# Mutations in a nanobody designed against a HicB family antitoxin

The starting design is a nanobody (VHH) that sits with all three CDR loops against its target, the HicB family antitoxin of a toxin-antitoxin system. All structures and binding changes here are computed, not measured.

Target: MRYVYPAVFTPEENGQFTVNFPDLESCYTCGDDLVDALYMAEDVLAMTLVSYENNSTPIPTPSKKLSLEDGEFQNFIVCDTDSYRKQNIFIH

Starting design: QVQLVESGGGVVQPGRSLRLSCAASGFIISAYTIGWYRQAPGKQRELVARIYGATSYINYADSVKGRFTISRDNSKNTMYLQMNSLKPEDTAVYYCAARPVNPERRGEDYWGQGTQVTVSS

Here is the predicted structure of the unmutated complex.
Amino acid sequence: MRYVYPAVFTPEENGQFTVNFPDLESCYTCGDDLVDALYMAEDVLAMTLVSYENNSTPIPTPSKKLSLEDGEFQNFIVCDTDSYRKQNIFIH
Amino acid sequence: QVQLVESGGGVVQPGRSLRLSCAASGFIISAYTIGWYRQAPGKQRELVARIYGATSYINYADSVKGRFTISRDNSKNTMYLQMNSLKPEDTAVYYCAARPVNPERRGEDYWGQGTQVTVSS
């Protein structure tokens, strides 16, 4: 299933970014730079929503506008839980 | 019991090709951010190429774009780096690595032992 959620990106002093999804409990990651952080954000979003689907947890309505602190910015992240499930086949 | 094992390094002349392999055990590579890093003598370790787990998006260092191709074979739980048009500047120890999504475990990245690539005339 395809989803879109807003994420808060927080630049860090070392050039890294932390990424948090306020609509989703315990859904956060970080990246070495902005490109890395965008890709890590899609991974954690997919992992979180797969867990919600597996546990029949109600899927929260995505926010449109997040509250941001100084230096933070918002970006929308897309994922596909069907694609994620196909990639996680155990290979042993 | 996570393990990464590199192979395929060697000594080659400029303009030639090598293919590196990284065989993983103890985890599913498609669930991790995995990639190749390199370290030349006296230099800091740098990212060469990275595949992201959920997306399969690929990020290359600018210095290798168009020459190197990262790939993975999920049926063999193995990652590859095809290195074409090799230059002396590509001389380094090459490492494969796997990175967890959870930032609390980022210091617990898994690394291979490294394989030497030497490009000289």

Numbering is sequential along each chain, not an antibody scheme. The binder's CDR2 lies along a target helix bearing Asp36, Tyr39, Met40, Glu42 and Asp43. CDR3 reaches the target strand around Tyr28, and CDR1 meets the target near Gln87.

The reference is the best design so far, initially the starting one. Each variant is made from it and compared with it.

1. The variant with tyrosine 52 to leucine and tyrosine 57 to phenylalanine is predicted to be a far worse binder. In the reference, Tyr52 hydrogen-bonds to target Asp36 and rests against target Tyr39 and Met40, while binder Tyr57 also touches that tyrosine. Both hydroxyls and one ring are removed, but no reliable pose shows which loss matters.

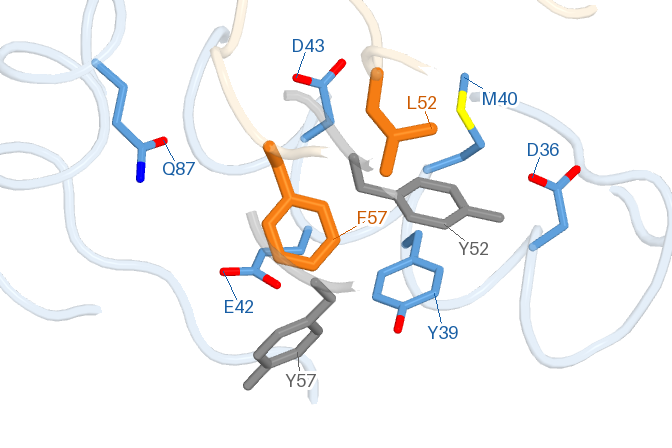
Tyrosine 52 to leucine and tyrosine 57 to phenylalanine, with old side chains gray, new ones orange, and target residues including Asp36, Tyr39 and Met40 blue. The close-ups each come from a single predicted structure, whose polar contacts are dashed; the text follows the consensus of the predictions, so the two can differ.

2. With alanine 31 to phenylalanine, estimated affinity is close to the reference's. This CDR1 alanine only grazes target Asn88, whereas the ring lies against target Tyr84, Asn88 and Ile91. The extra contact brings no evident gain, and alanine stays.

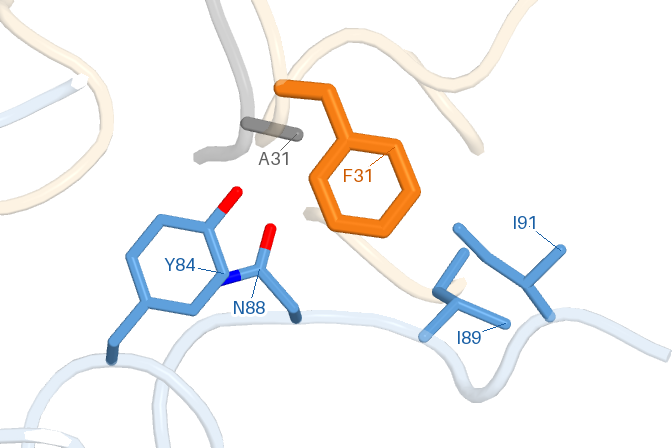
Alanine 31 to phenylalanine, near target Tyr84, Asn88 and Ile91.

3. Serine 30 to threonine with tyrosine 52 to leucine is expected to make binding much weaker. The original residues hydrogen-bond to the target's Gln87 backbone and Asp36, respectively. The variant cannot be placed confidently, but sharing Leu52 with variant 1 casts suspicion on that mutation.

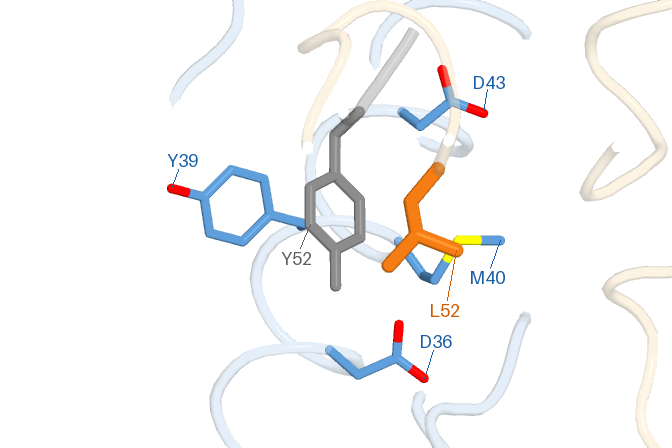
Tyrosine 52 to leucine, beside target Asp36, Tyr39 and Met40.

4. Once alanine 54 goes to glutamate and arginine 99 to tyrosine, the modelled interaction is severely undermined, with no dependable pose. Binder Arg99 forms salt bridges with target Asp32 and Asp36, and binder Ala54 touches target Asp43. Removing a positive charge and adding a negative one probably suits this acidic surface poorly.

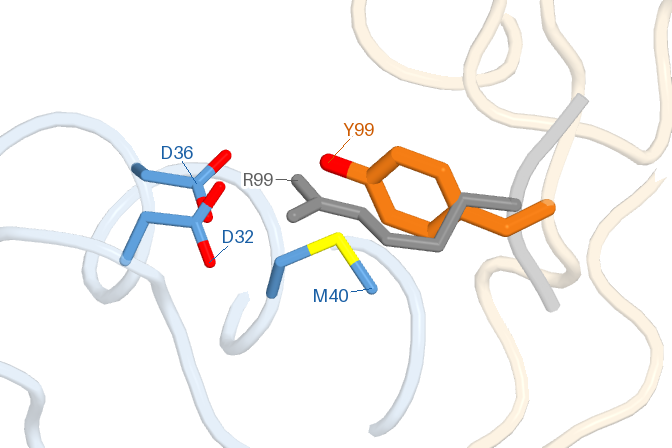
Arginine 99 to tyrosine, overlaid on the reference pose near target Asp32 and Asp36.

5. With threonine 33 to tyrosine, predicted binding is essentially unaffected. Either CDR1 side chain contacts target Met40. A hydrogen bond to the target's Gln87 backbone passes from binder Ser30 to Arg72, while binder Arg99 loses its bridge to target Asp36. Threonine stays.

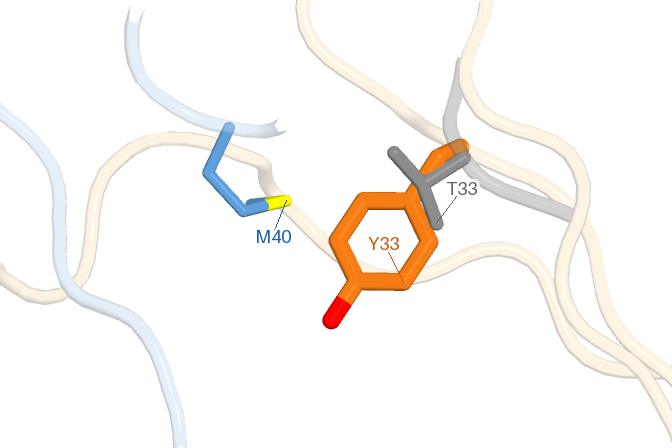
Threonine 33 to tyrosine beside target Met40, with the old binder overlaid on the new pose.

6. The tyrosine 57 to arginine variant is predicted to be a better binder. Arginine keeps the packing against target Tyr39 and adds a salt bridge to target Glu42, likely helping because it offers both a long aliphatic stem and a complementary charge. Nearby, binder Thr55 gains hydrogen bonds to target Asp43. This becomes the reference.

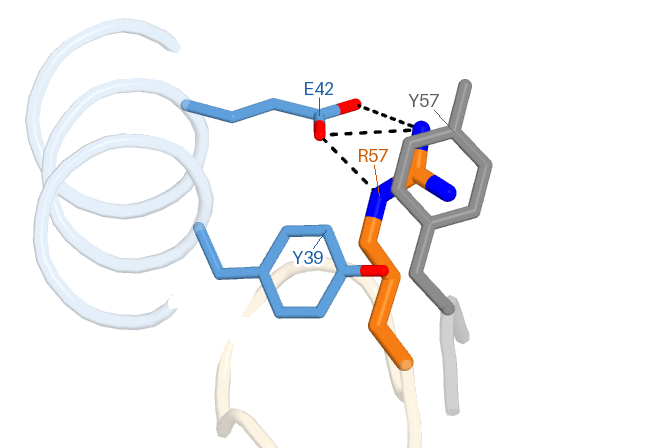
Tyrosine 57 to arginine, with target Tyr39 and Glu42.

7. For tyrosine 52 to arginine with glycine 53 to tyrosine, estimated affinity is far lower. The pair removes the ring lying on the target helix and adds bulk where the binder's backbone bonds to target Asp43. Either could be harmful, and no trustworthy pose separates them.

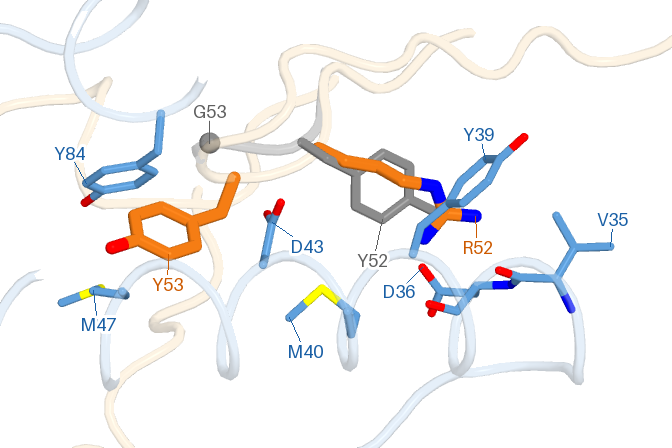
Tyrosine 52 to arginine and glycine 53 to tyrosine, overlaid on the reference pose near target Asp36, Tyr39 and Asp43.

8. Arginine 57 to asparagine with arginine 99 to valine is expected to weaken binding greatly. The pose is uncertain, but neither neutral replacement can form the reference's salt bridges to target Glu42, Asp32 and Asp36, a plausible cause.

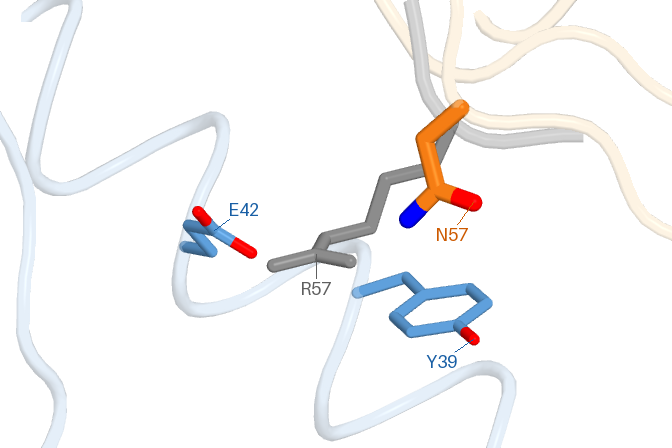
Arginine 57 to asparagine, overlaid on the reference pose beside target Tyr39 and Glu42.

9. Once threonine 33 goes to methionine and alanine 54 to aspartate, the predicted interaction is badly undermined, leaving no credible pose. The old residues touch target Met40 and target Asp43 and Tyr84, respectively. As in variant 4, a carboxylate beside target Asp43 may be repelled, though methionine could contribute.

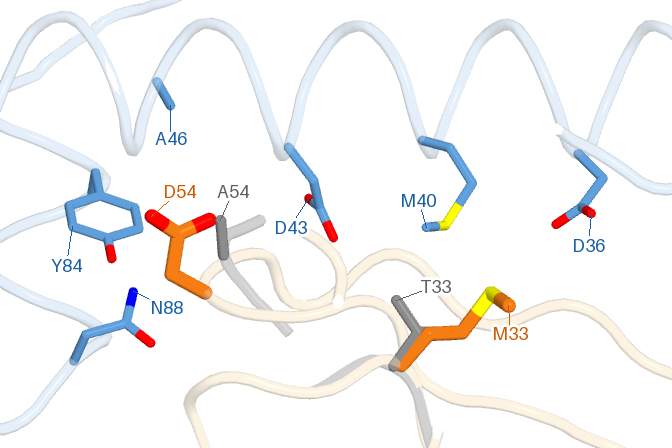
Alanine 54 to aspartate and threonine 33 to methionine, overlaid on the reference pose near target Met40, Asp43 and Tyr84.

10. With alanine 54 to isoleucine and asparagine 102 to glutamine, predicted binding improves. Ile54 keeps alanine's contacts with target Asp43 and Tyr84 but loses a backbone bond to target Asn88. In CDR3, Asn102 simply leans on target Tyr28, whereas the longer glutamine also bonds to the backbone of target Ser26 and Tyr28 and reaches target Val44 and Met47. Both mutations enter the reference.

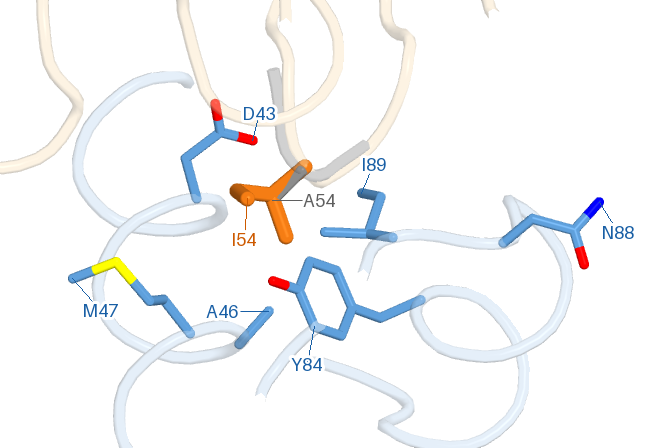
Alanine 54 to isoleucine, among target Asp43, Met47 and Tyr84.

11. The variant with tyrosine 52 to leucine and arginine 106 to serine is modelled as a far worse binder. Leucine touches target Tyr39 and Asp43 but gives up target Asp36 and Met40, and binder Arg50 loses its bridge to target Asp32. Serine retains contact with target Gln16 and Cys30, so leucine seems the likelier cause.

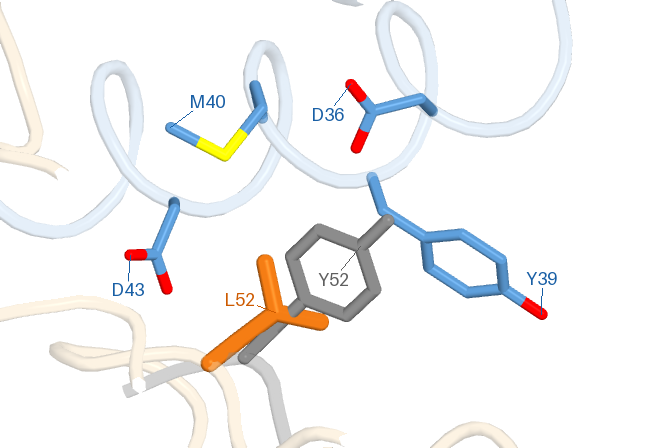
Tyrosine 52 to leucine, facing target Asp36, Tyr39, Met40 and Asp43.

12. With isoleucine 54 to leucine, estimated affinity stays near the reference's. Leucine adds packing against target Met47 and Ile91 but loses the backbone bond to target Asp43, perhaps an even trade. Isoleucine stays.

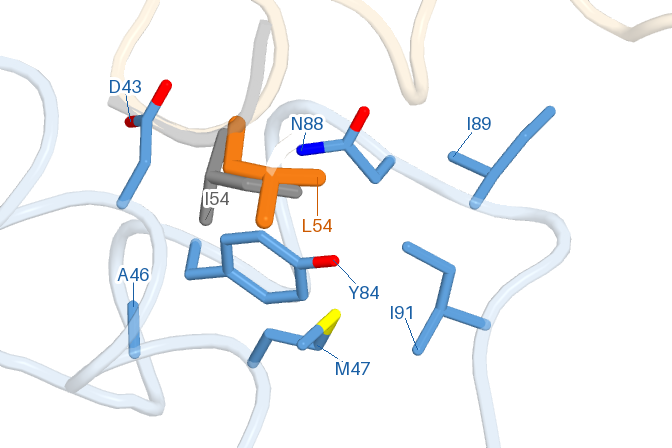
Isoleucine 54 to leucine, among target Asp43, Met47, Tyr84 and Ile91.

13. Isoleucine 54 to alanine with arginine 106 to proline is expected to make binding neither stronger nor weaker. Alanine keeps isoleucine's contacts, while proline still touches target Gln16 and Cys30 without arginine's hydrogen bond. This hints that binder Gln102 mattered more in variant 10, although proline could be masking a loss. Neither mutation is kept.

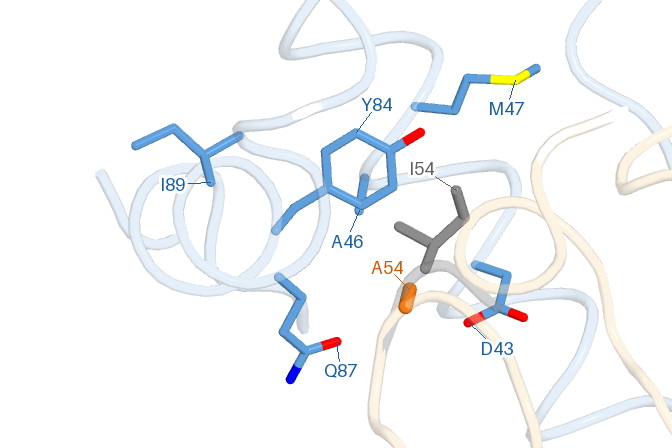
Isoleucine 54 to alanine, near target Asp43 and Tyr84.

14. Once proline 103 goes to valine and arginine 106 to serine, the computed interaction is strengthened. Valine, like proline, only brushes the target strand. Serine keeps the hydrogen bond to target Gln16 and adds one to target Asp32, which may help, although binder Gln102 loses some contacts. Both CDR3 mutations carry forward, their shares unresolved.

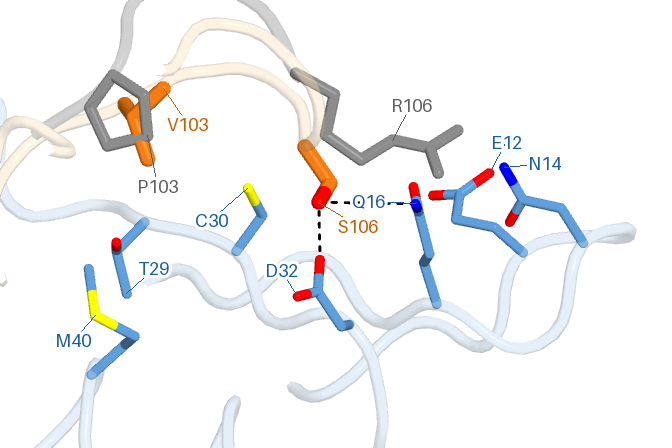
Arginine 106 to serine and proline 103 to valine, near target Gln16, Cys30 and Asp32.

15. With tyrosine 52 to arginine and arginine 99 to tyrosine, predicted binding suffers heavily, and no convincing pose emerges. Both original residues engage target Asp36 and Met40. The swap preserves net charge, suggesting that the placement of ring and charge matters.

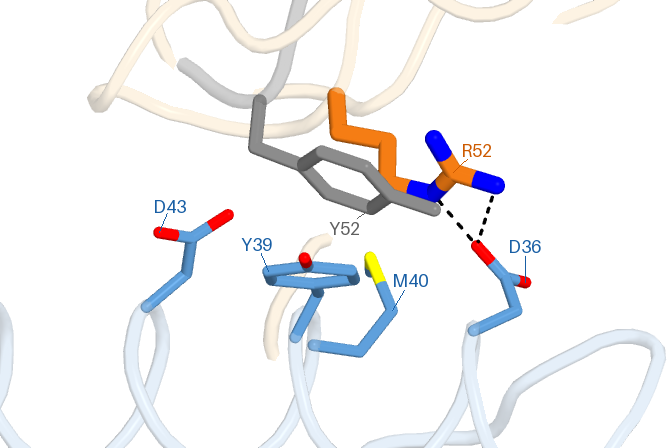
Tyrosine 52 to arginine, beside target Asp36, Tyr39 and Met40.

16. The variant with glycine 53 to tyrosine and serine 56 to glutamate is predicted to be a worse binder. Position 53 keeps its backbone bond to target Asp43, but glutamate loses serine's hydrogen bond to target Gln87 and hardly reaches it. That loss, the added negative charge or tyrosine's bulk could be responsible.

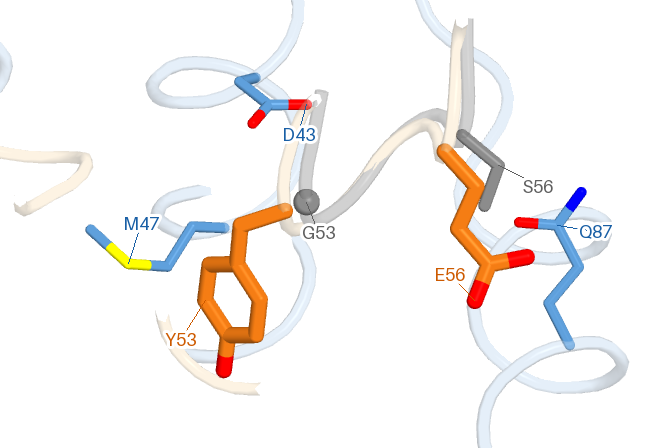
Glycine 53 to tyrosine and serine 56 to glutamate, with target Asp43, Met47 and Gln87.

17. For glutamate 104 to tryptophan, estimated affinity is about the same. Both side chains rest against target Tyr28, and the larger ring finds no new partner. Glutamate stays.

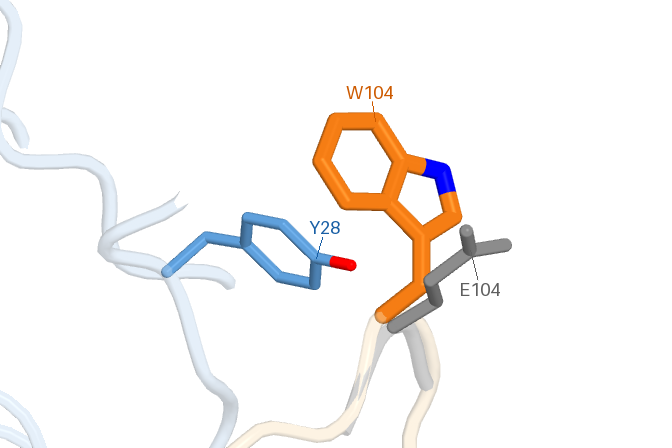
Glutamate 104 to tryptophan, beside target Tyr28.

18. There is reason to expect that glycine 53 to alanine makes binding stronger. The backbone bond to target Asp43 is unchanged, so the contacts do not explain the gain. Alanine may steady CDR2 by restricting its flexibility. The mutation is kept.

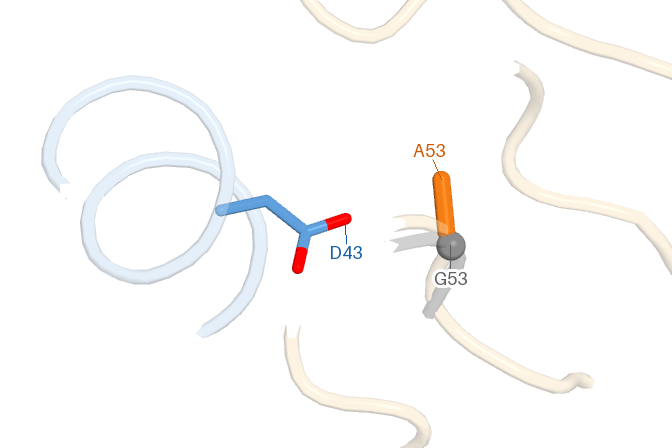
Glycine 53 to alanine, beside target Asp43.

Variant 18 is the best design overall, with a confidently modelled interface and far better predicted binding than the start. It carries Ala53, Ile54, Arg57, Gln102, Val103 and Ser106.

Final design: QVQLVESGGGVVQPGRSLRLSCAASGFIISAYTIGWYRQAPGKQRELVARIYAITSRINYADSVKGRFTISRDNSKNTMYLQMNSLKPEDTAVYYCAARPVQVERSGEDYWGQGTQVTVSS

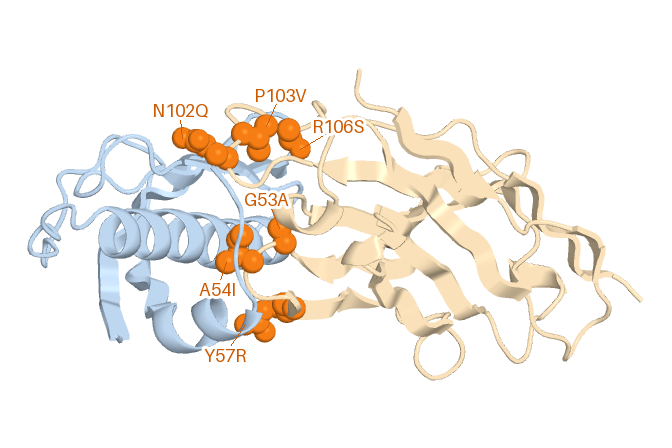
The final complex, with the target pale blue, the binder pale orange and side chains that differ from the start as orange spheres.

The predictions favor a binder that meets this target's acidic face with well-placed positive charges: binder Arg50 and Arg99 against target Asp32 and Asp36, and binder Arg57 against target Glu42. They also favor tyrosine at binder position 52, combining a hydrogen bond with packing along the helix.

Elsewhere in CDR2, they favor alanine at 53 and a nonpolar side chain at 54, where size appears flexible. In CDR3, they favor neutral hydrogen-bonding residues at 102 and 106, though each gain comes with a second mutation. Large aromatics at binder positions 31, 33 and 104 offer no predicted benefit.

The changes to avoid are replacing binder Tyr52 or Arg99 and putting acidic residues at 54 or, less certainly, 56. Every variant with such a change is predicted to bind worse, although none tests it alone.